User: An aromatic tryptophan sits on a strand of this target, in a site rich in arginines. The target is an Arm DNA-binding domain-containing protein from Flavobacteriaceae, possibly just one domain of it, and the binder is a nanobody.

Target: MTIMRTSNTFSVLFWVDPKREVNHHVMIYARITVNQKRVLVSLKQKISIDLWDFQKRRAKGSSTKAKQINHYLDSVKARFFHCYQELTSKGKKLQES

Starting nanobody: QVQLQESGGGLVQAGGSLRVSCAASGRISGFFAIAWFRQAPGKEREFLAAMEYDGLTDYGDSVRGRFTISRDYAKNSVDLQLDGLRPEDTAVYYCAATYSGWGIGSEKTYDYWGQGTQVTVSS

The two are predicted to dock like this:
């Protein structure tokens, strides 16, 4: 399969699956999209389903727990973006930080 | 609670076009995907098209090239443009939504369904 490079796109969407709730907790997943190709991965991080904001796709509110989860999500997105830039051979700026 | 409402169905001659719309009571952006299915009498629900949160689309094989899914941000709706309609496209068309990213082409993934809108295509 030839990877199309006419539009270099990258995105990360965080989501949970309410159908897979165990003890009021759900696993957080990411869908990573690179040039229209999709990969679904588990983040190995659970959250109380009541704490998840389905509209904003992050933890609700500003409690310490919510901030910890949201900082983790931000770090995950940054890590995936770094990997994307390395694979595109145009990510030298992120490799320096 | 999320409520979905389809509209735009009706009677159309073969070769004609219709646009069906799916309006949501909440923000559509909260779902992982919104999809259109259809069901003819005596048949199973058939996946037609899905739109994921960030605009990615998938189409069922039977409708690829004839149907187009799109999002209307002003109306907070996900629409399906039905072109080149044939009598075998006659069915109830359903809008559905899911928070899950697993199996967006399967009806079992979707927990939120509209009431359906009838599309009838005459010869």
């Amino acid at each position: 399969m030839t990877i199309m490079r006419t539009s270099n796109t990258f995105s990360v969407l965080f989501w949970v699956d309410p159908k897979r709730e165990v003890n009021h907790h759900v696993m957080i997943y990411a869908r990573i999209t690179v040039n229209q190709k999709r990969v679904l991965v588990s983040l190995k991080q659970k959250i109380s389903i009541d704490l998840w904001d389905f509209q904003k796709r992050r933890a609700k509110g500003s409690s310490t727990k919510a901030k910890q989860i949201n900082h983790y999500l931000d770090s995950v997105k940054a890590r995936f973006f770094h990997c994307y830039q390395e694979l595109t051979s145009k990510g030298k700026k992120l490799q320096e930080s | 609670q999320v409520q979905l409402q389809e509209s735009g169905g009706g009677l159309v001659q073969a070769g004609g076009s219709l646009r069906v719309s799916c309006a949501a009571s909440g923000r559509i952006s909260g779902f992982f995907a919104i999809a259109w299915f259809r069901q003819a009498p005596g048949k199973e629900r058939e996946f037609l098209a899905a739109m994921e949160y960030d605009g990615l689309t998938d189409y069922g094989d039977s409708v690829r090239g004839r149907f187009t899914i799109s999002r209307d941000y002003a109306k907070n709706s996900v629409d399906l443009q039905l072109d080149g309609l044939r009598p075998e496209d006659t069915a109830v068309y359903y809008c559905a939504a899911t928070y899950s990213g697993w199996g967006i082409g399967s009806e079992k993934t979707y927990d939120y369904w509209g009431q359906g809108t009838q599309v009838t295509v005459s010869s």

How do they meet?

Reply: Every structure and outcome here is a computed prediction, with no assay behind it. Numbering is sequential along each chain, not by an antibody scheme.

That tryptophan is W15, flanked on the target's strands by L13, Y29, R31, T33, R38 and L40. Target loops add D17 through R20, F54, Q55 and R57. The nanobody's CDR1 lies against L13, W15 and R57, its CDR2 meets R31 and R38, and its CDR3 covers W15 and the D17 loop. Each mutant is built on the best design so far, the baseline, and compared with it.

User: What does F31L/Y99L do?

Reply: It is computed to be strongly unfavorable. In the baseline, CDR1's F31 makes a backbone hydrogen bond to the target's R57, and CDR3's Y99 rests on the target's P18 and F54. With two leucines, no reliable pose emerges. Either lost ring could be responsible.

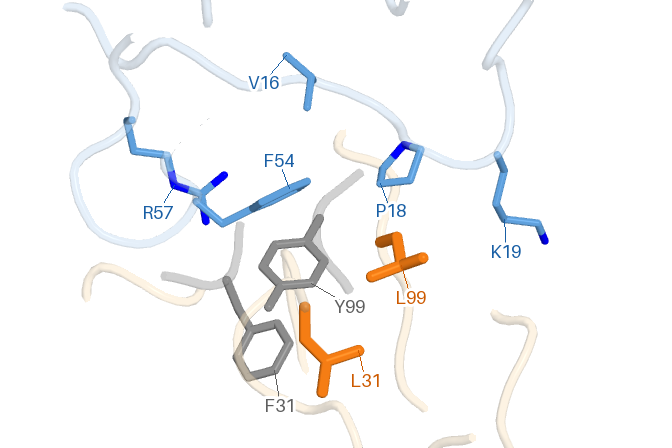
F31L/Y99L near target P18, F54 and R57, with old side chains gray, new ones orange and target residues blue. Throughout, dashed lines are the polar contacts of just the one model drawn; some don't hold up in repeat predictions, and the text doesn't count them.

User: And E52Y/Y53V, in CDR2?

Reply: This pair is computed to be favorable and becomes the baseline. E52 forms salt bridges with the target's R31 and R38, whereas Y52 lies against R31. The smaller V53 keeps the tyrosine's contacts with target L13 and R57. A ring against arginine may serve better here than a charge pair, but the two swaps share the credit.

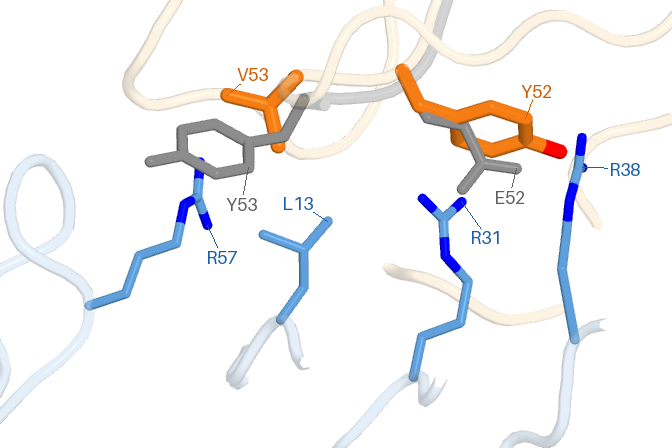
E52Y/Y53V with target L13, R31, R38 and R57.

User: What about V53E?

Reply: The swap is computed to be very unfavorable. Valine touches the target's L13 and R57, while glutamate leaves the complex without a dependable pose. Despite the nearby arginine, a charge probably sits poorly against the nonpolar leucine.

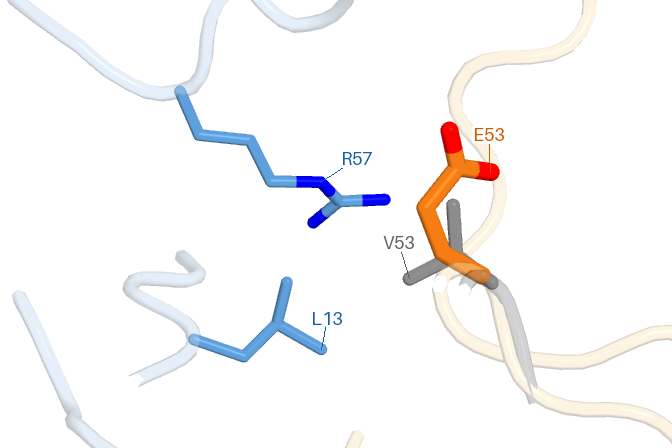
V53E beside target L13 and R57.

User: How does V53L/S100L fare?

Reply: It is computed to be highly unfavorable, and no convincing pose forms. Leucine keeps position 53 nonpolar, but in CDR3 it cannot reproduce the hydrogen bond from S100's side chain to target D17. That loss is a plausible cause, though the swaps are not separated.

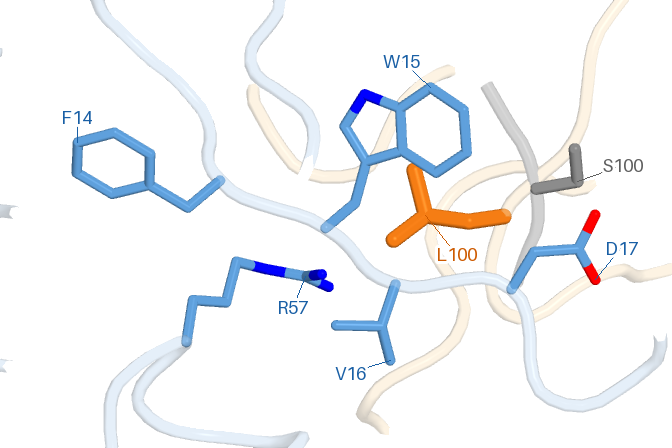
S100L, overlaid on the baseline pose, near target W15, V16 and D17.

User: What happens with Y52G?

Reply: That one is computed to be unfavorable. Glycine has no side chain to lay against the target's R31, and the nanobody's T57 also loses its backbone hydrogen bond to R38. The tyrosine appears to give useful packing, so it stays.

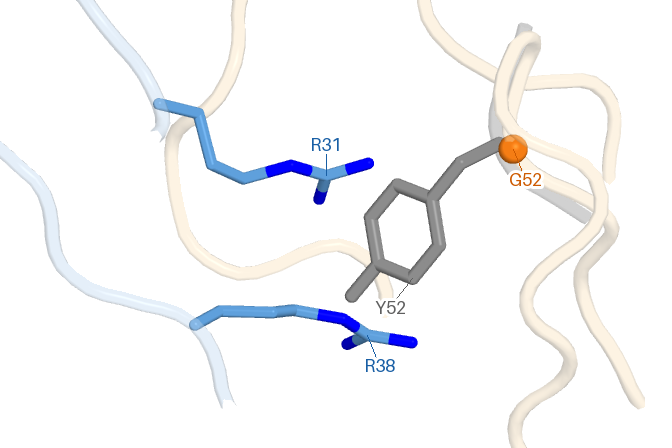
Y52G with target R31 and R38.

User: And D54S?

Reply: It is computed to be about neutral, so the baseline stands. CDR2's D54 forms a salt bridge with target R31, but the mutant docks differently, with S54 touching and hydrogen-bonding to target S75. The tie therefore says little about what that bridge is worth in the original pose.

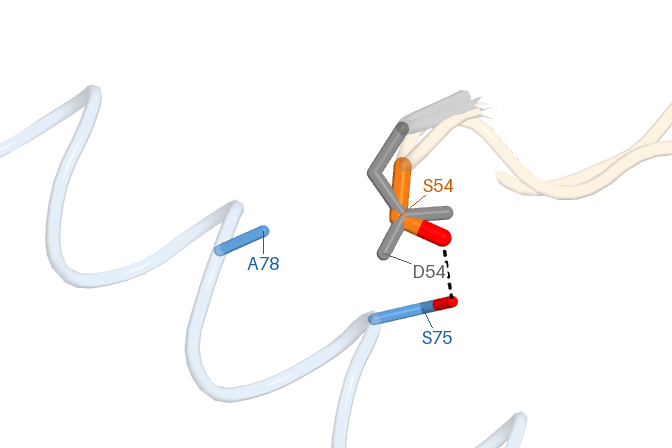
D54S near target S75 and A78, with the old binder overlaid on the new pose.

User: What does D54E/S100E give?

Reply: A result computed to be sharply unfavorable, with no trustworthy pose. E54 keeps the charge that pairs with target R31 but adds length. E100 puts an acid where serine hydrogen-bonds to the target's acidic D17. Repulsion is plausible there, although either swap could do the damage.

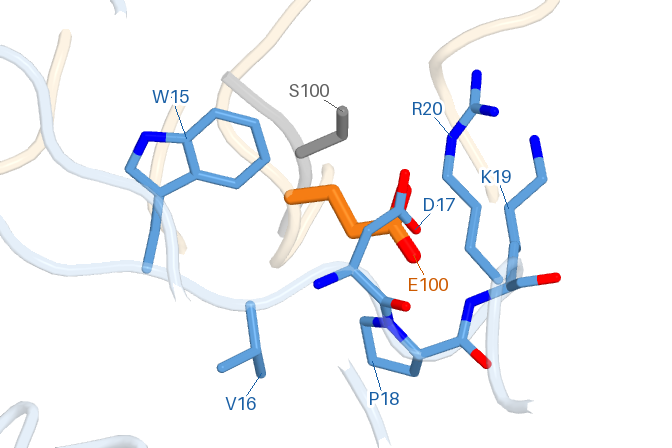
S100E, overlaid on the baseline pose, beside target W15, D17 and R20.

User: How about I104V/T109D, in CDR3?

Reply: The pair is computed to be essentially neutral and is not kept. Neither residue at 104 holds a steady contact, and D109 loses threonine's faint touch on target K19. Elsewhere, the nanobody's S100 and W102 gain contacts around W15 and D17, while L56 and T57 let go of R38 and K108 loses a backbone bond to K19. These shifts may cancel.

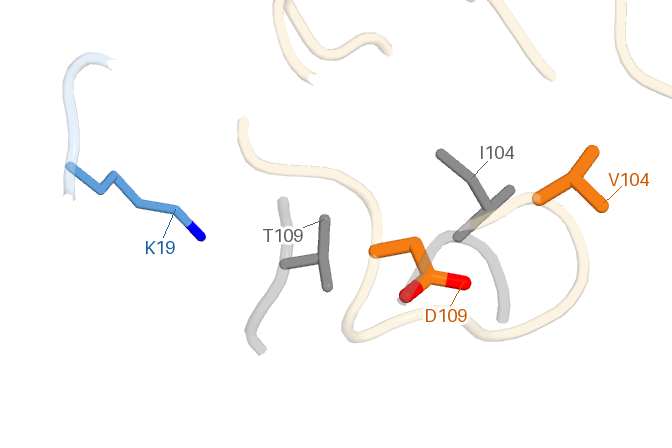
I104V/T109D with target K19.

User: What about F32W/G101K?

Reply: This mutant is computed to be strongly unfavorable. CDR1's F32 nestles among the target's L13, W15 and R31, and CDR3's G101 just grazes W15 and L40. With both enlarged, the prediction finds no reliable pose, perhaps because one or both crowd W15.

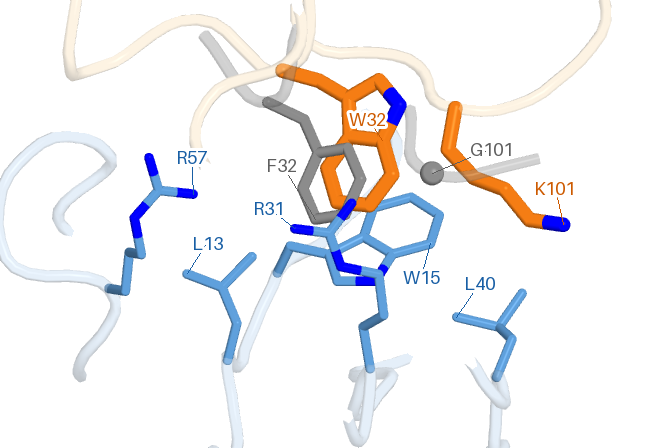
F32W/G101K among target L13, W15, R31 and L40.

User: And W102F/T109N?

Reply: It is computed to be favorable, and both CDR3 swaps join the baseline. W102 lies against target W15, Y29 and L40, while F102 meets W15, Y29 and R20. N109 turns a faint touch on target K19 into a backbone hydrogen bond, and the nanobody's S100 now presses against D17. The smaller ring may let the loop settle, but neither swap is tested alone.

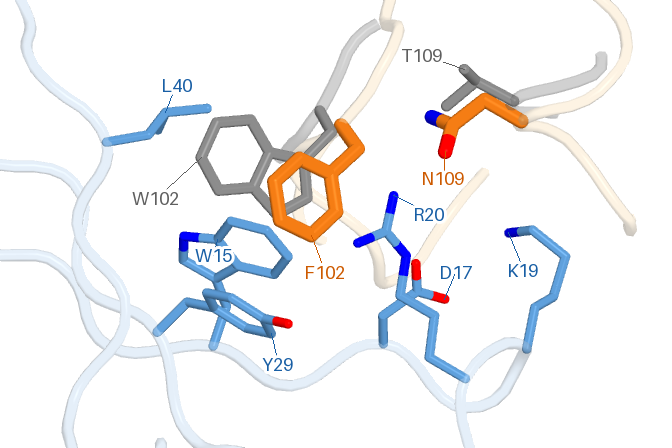
W102F/T109N with target W15, K19, R20, Y29 and L40.

User: What comes of F32G/L56P?

Reply: The combination is computed to be very unfavorable, yielding no credible pose. Glycine removes the ring that touches target L13, W15 and R31. Proline replaces a CDR2 leucine lying on target T33 and R38, and also restricts the backbone. Either could undo the fit.

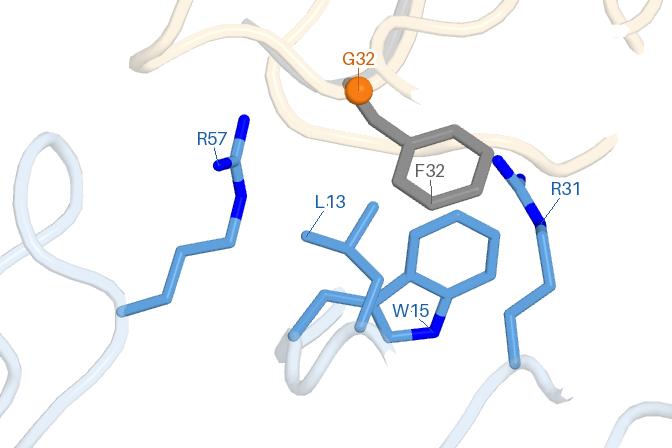
F32G near target L13, W15 and R31.

User: How does F31Y/S100Y do?

Reply: It is computed to be highly unfavorable, and the pose becomes uncertain. F31 bonds to target R57 through its backbone, which tyrosine could in principle still do. Y100 puts a large ring where a small serine fits against target D17. Crowding there seems likelier, though that is an inference.

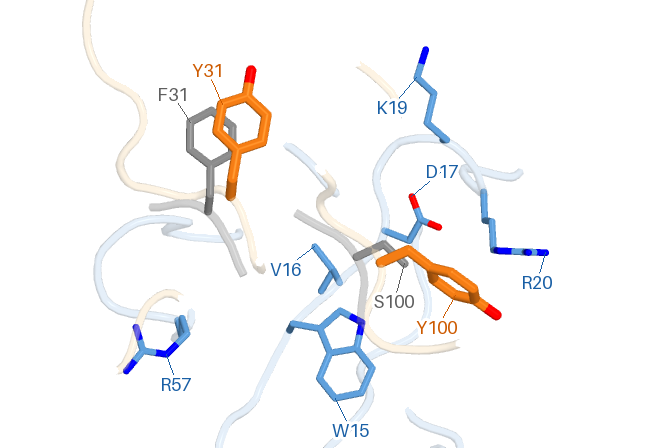
F31Y/S100Y with target W15, D17 and R57.

User: And T98E/K108E?

Reply: These swaps are computed to be sharply unfavorable. Both original CDR3 residues only brush the target's K19, yet two glutamates leave no dependable pose. Such slight contacts do not explain so large a loss.

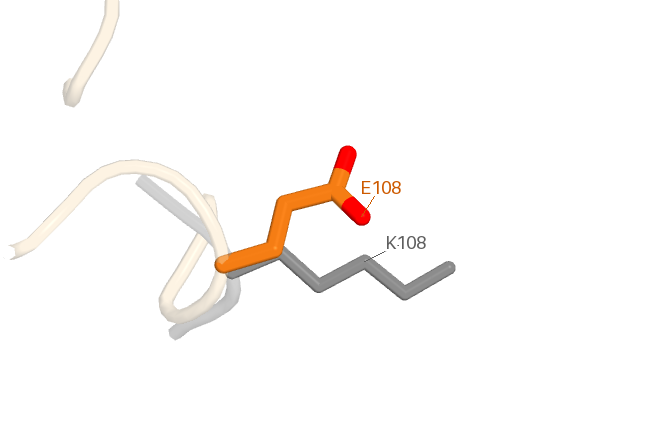
K108E overlaid on the baseline pose, with no target residue close enough to draw.

User: What does Y99F do?

Reply: It is computed to be roughly neutral, and Y99 stays. Phenylalanine rests on the target's P18 and F54 just as tyrosine does, which suggests that the hydroxyl adds little and the ring supplies the contact.

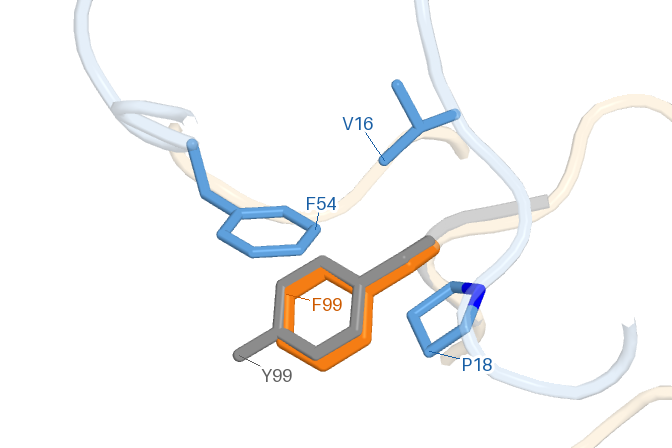
Y99F against target P18 and F54.

User: What about G30I, in CDR1?

Reply: This swap is computed to be favorable and enters the baseline. Glycine offers only a backbone hydrogen bond to target R57. Isoleucine keeps it and adds packing on target F54 and Q55, although the nanobody's R27 loses its own contact with Q55. Covering that loop with a nonpolar side chain probably explains the gain.

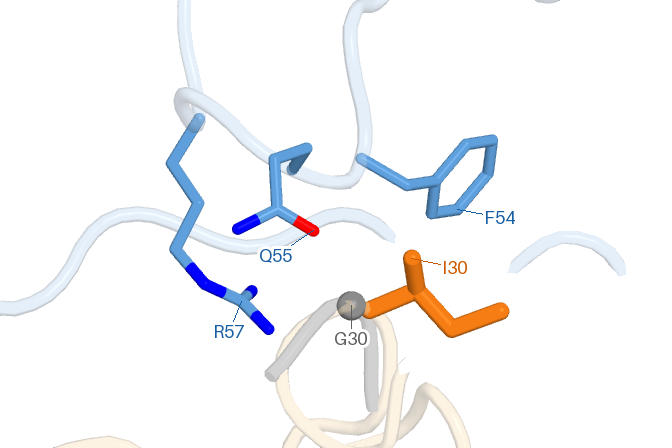
G30I with target F54, Q55 and R57.

User: And G101V/F102Y?

Reply: The pair is computed to be strongly unfavorable. V101 leans on target W15 and L40, which glycine only grazes, but Y102 keeps just R20 and L40, losing phenylalanine's contacts with W15 and Y29. The nanobody's Y99 gains a backbone bond to W15 and its R27 returns to Q55, while I30 leaves Q55 and both I30 and F31 lose their backbone bonds to R57. Extra bulk in CDR3 may shift the whole binder.

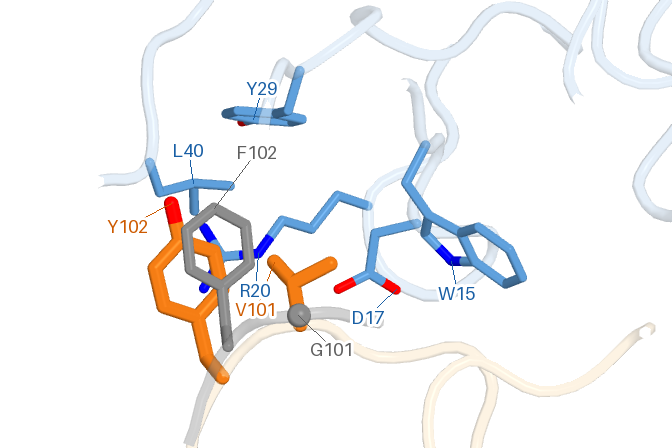
G101V/F102Y among target W15, R20, Y29 and L40.

User: How does S100R fare?

Reply: It is computed to be very unfavorable. Arginine trades serine's hydrogen bond to target D17 for a salt bridge and touches W15, but it also approaches the positive R20. The nanobody's D111 ends up near the like-charged D17, F102 loses W15 and R20, and I30 loses Q55. Every mutant that enlarges position 100 fares badly, and this lone swap suggests that space there is tight.

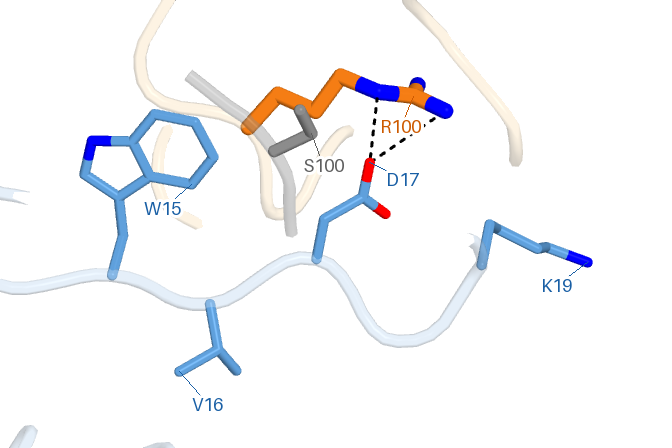
S100R with target W15, D17 and K19.

User: What about Y99E/G101A?

Reply: That mutant is computed to be highly unfavorable and has no convincing pose. Glutamate removes the ring from target P18 and F54, and alanine adds a methyl beside target W15 and L40. Lost packing, crowding or both may be at work.

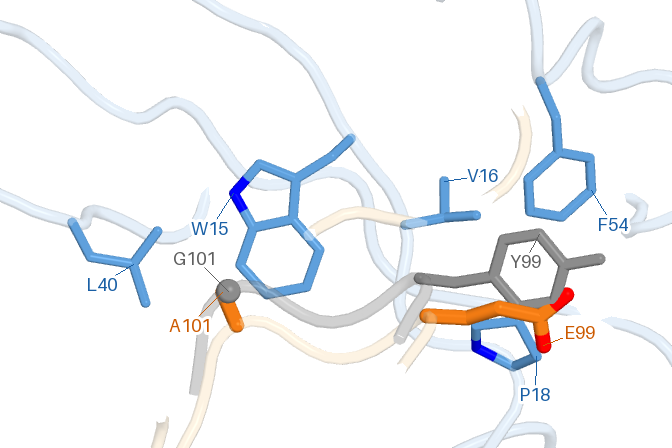
Y99E/G101A near target W15, P18, L40 and F54.

User: And F31N/D58K?

Reply: It is computed to be sharply unfavorable, again without a reliable pose. N31 replaces the aromatic residue whose backbone bonds to target R57. In CDR2, K58 turns a salt bridge with target R38 into a likely repulsion. Their separate effects are unknown.

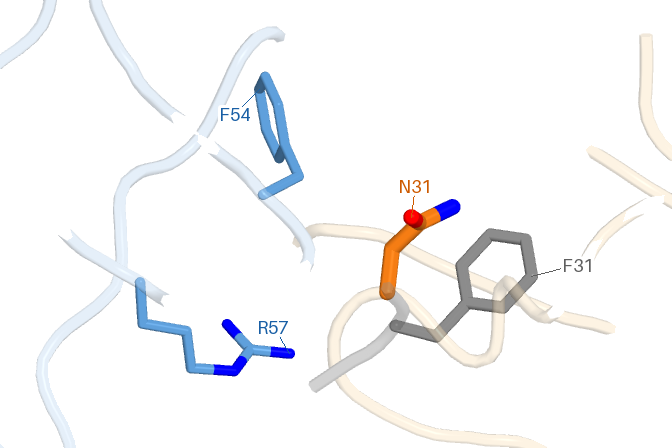
F31N beside target F54 and R57.

User: Which design comes out best overall?

Reply: The one carrying G30I/E52Y/Y53V/W102F/T109N. It is computed to be far more favorable than the start, with a confidently predicted interface.

Final nanobody: QVQLQESGGGLVQAGGSLRVSCAASGRISIFFAIAWFRQAPGKEREFLAAMYVDGLTDYGDSVRGRFTISRDYAKNSVDLQLDGLRPEDTAVYYCAATYSGFGIGSEKNYDYWGQGTQVTVSS

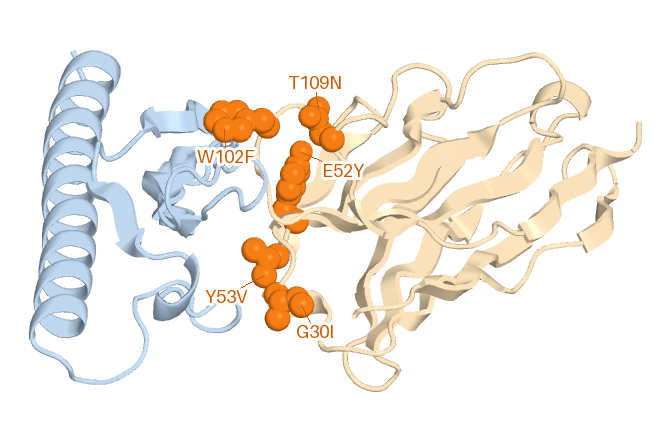
The whole final complex, with the target pale blue, the nanobody pale orange and side chains that differ from the start as orange spheres.

User: So what does this target want from a binder?

Reply: The predictions favor phenylalanines at binder positions 32 and 102 around the target's W15, and a ring at 99, tyrosine or phenylalanine, on P18 and F54. In CDR1, they favor isoleucine at 30 against target F54 and Q55, with the backbone of residues 29 to 31 bonding to R57. In CDR2, the preferred design has tyrosine at 52 on target R31, valine at 53 on L13 and leucine at 56 on T33 and R38. The binder's D54, D58 and D111 pair with the target's R31, R38 and K19, respectively.

Small residues are favored beside the D17 loop and W15: serine at binder position 100 and probably glycine at 101. The clearest things to avoid are glutamate at 53, glycine at 52 and arginine at 100. Replacing F31 or F32, enlarging 101 or reversing the charge at 58 also looks risky, though that evidence comes only from paired swaps. Charge complementarity alone is a poor guide here, since even a new salt bridge can accompany a much worse predicted fit.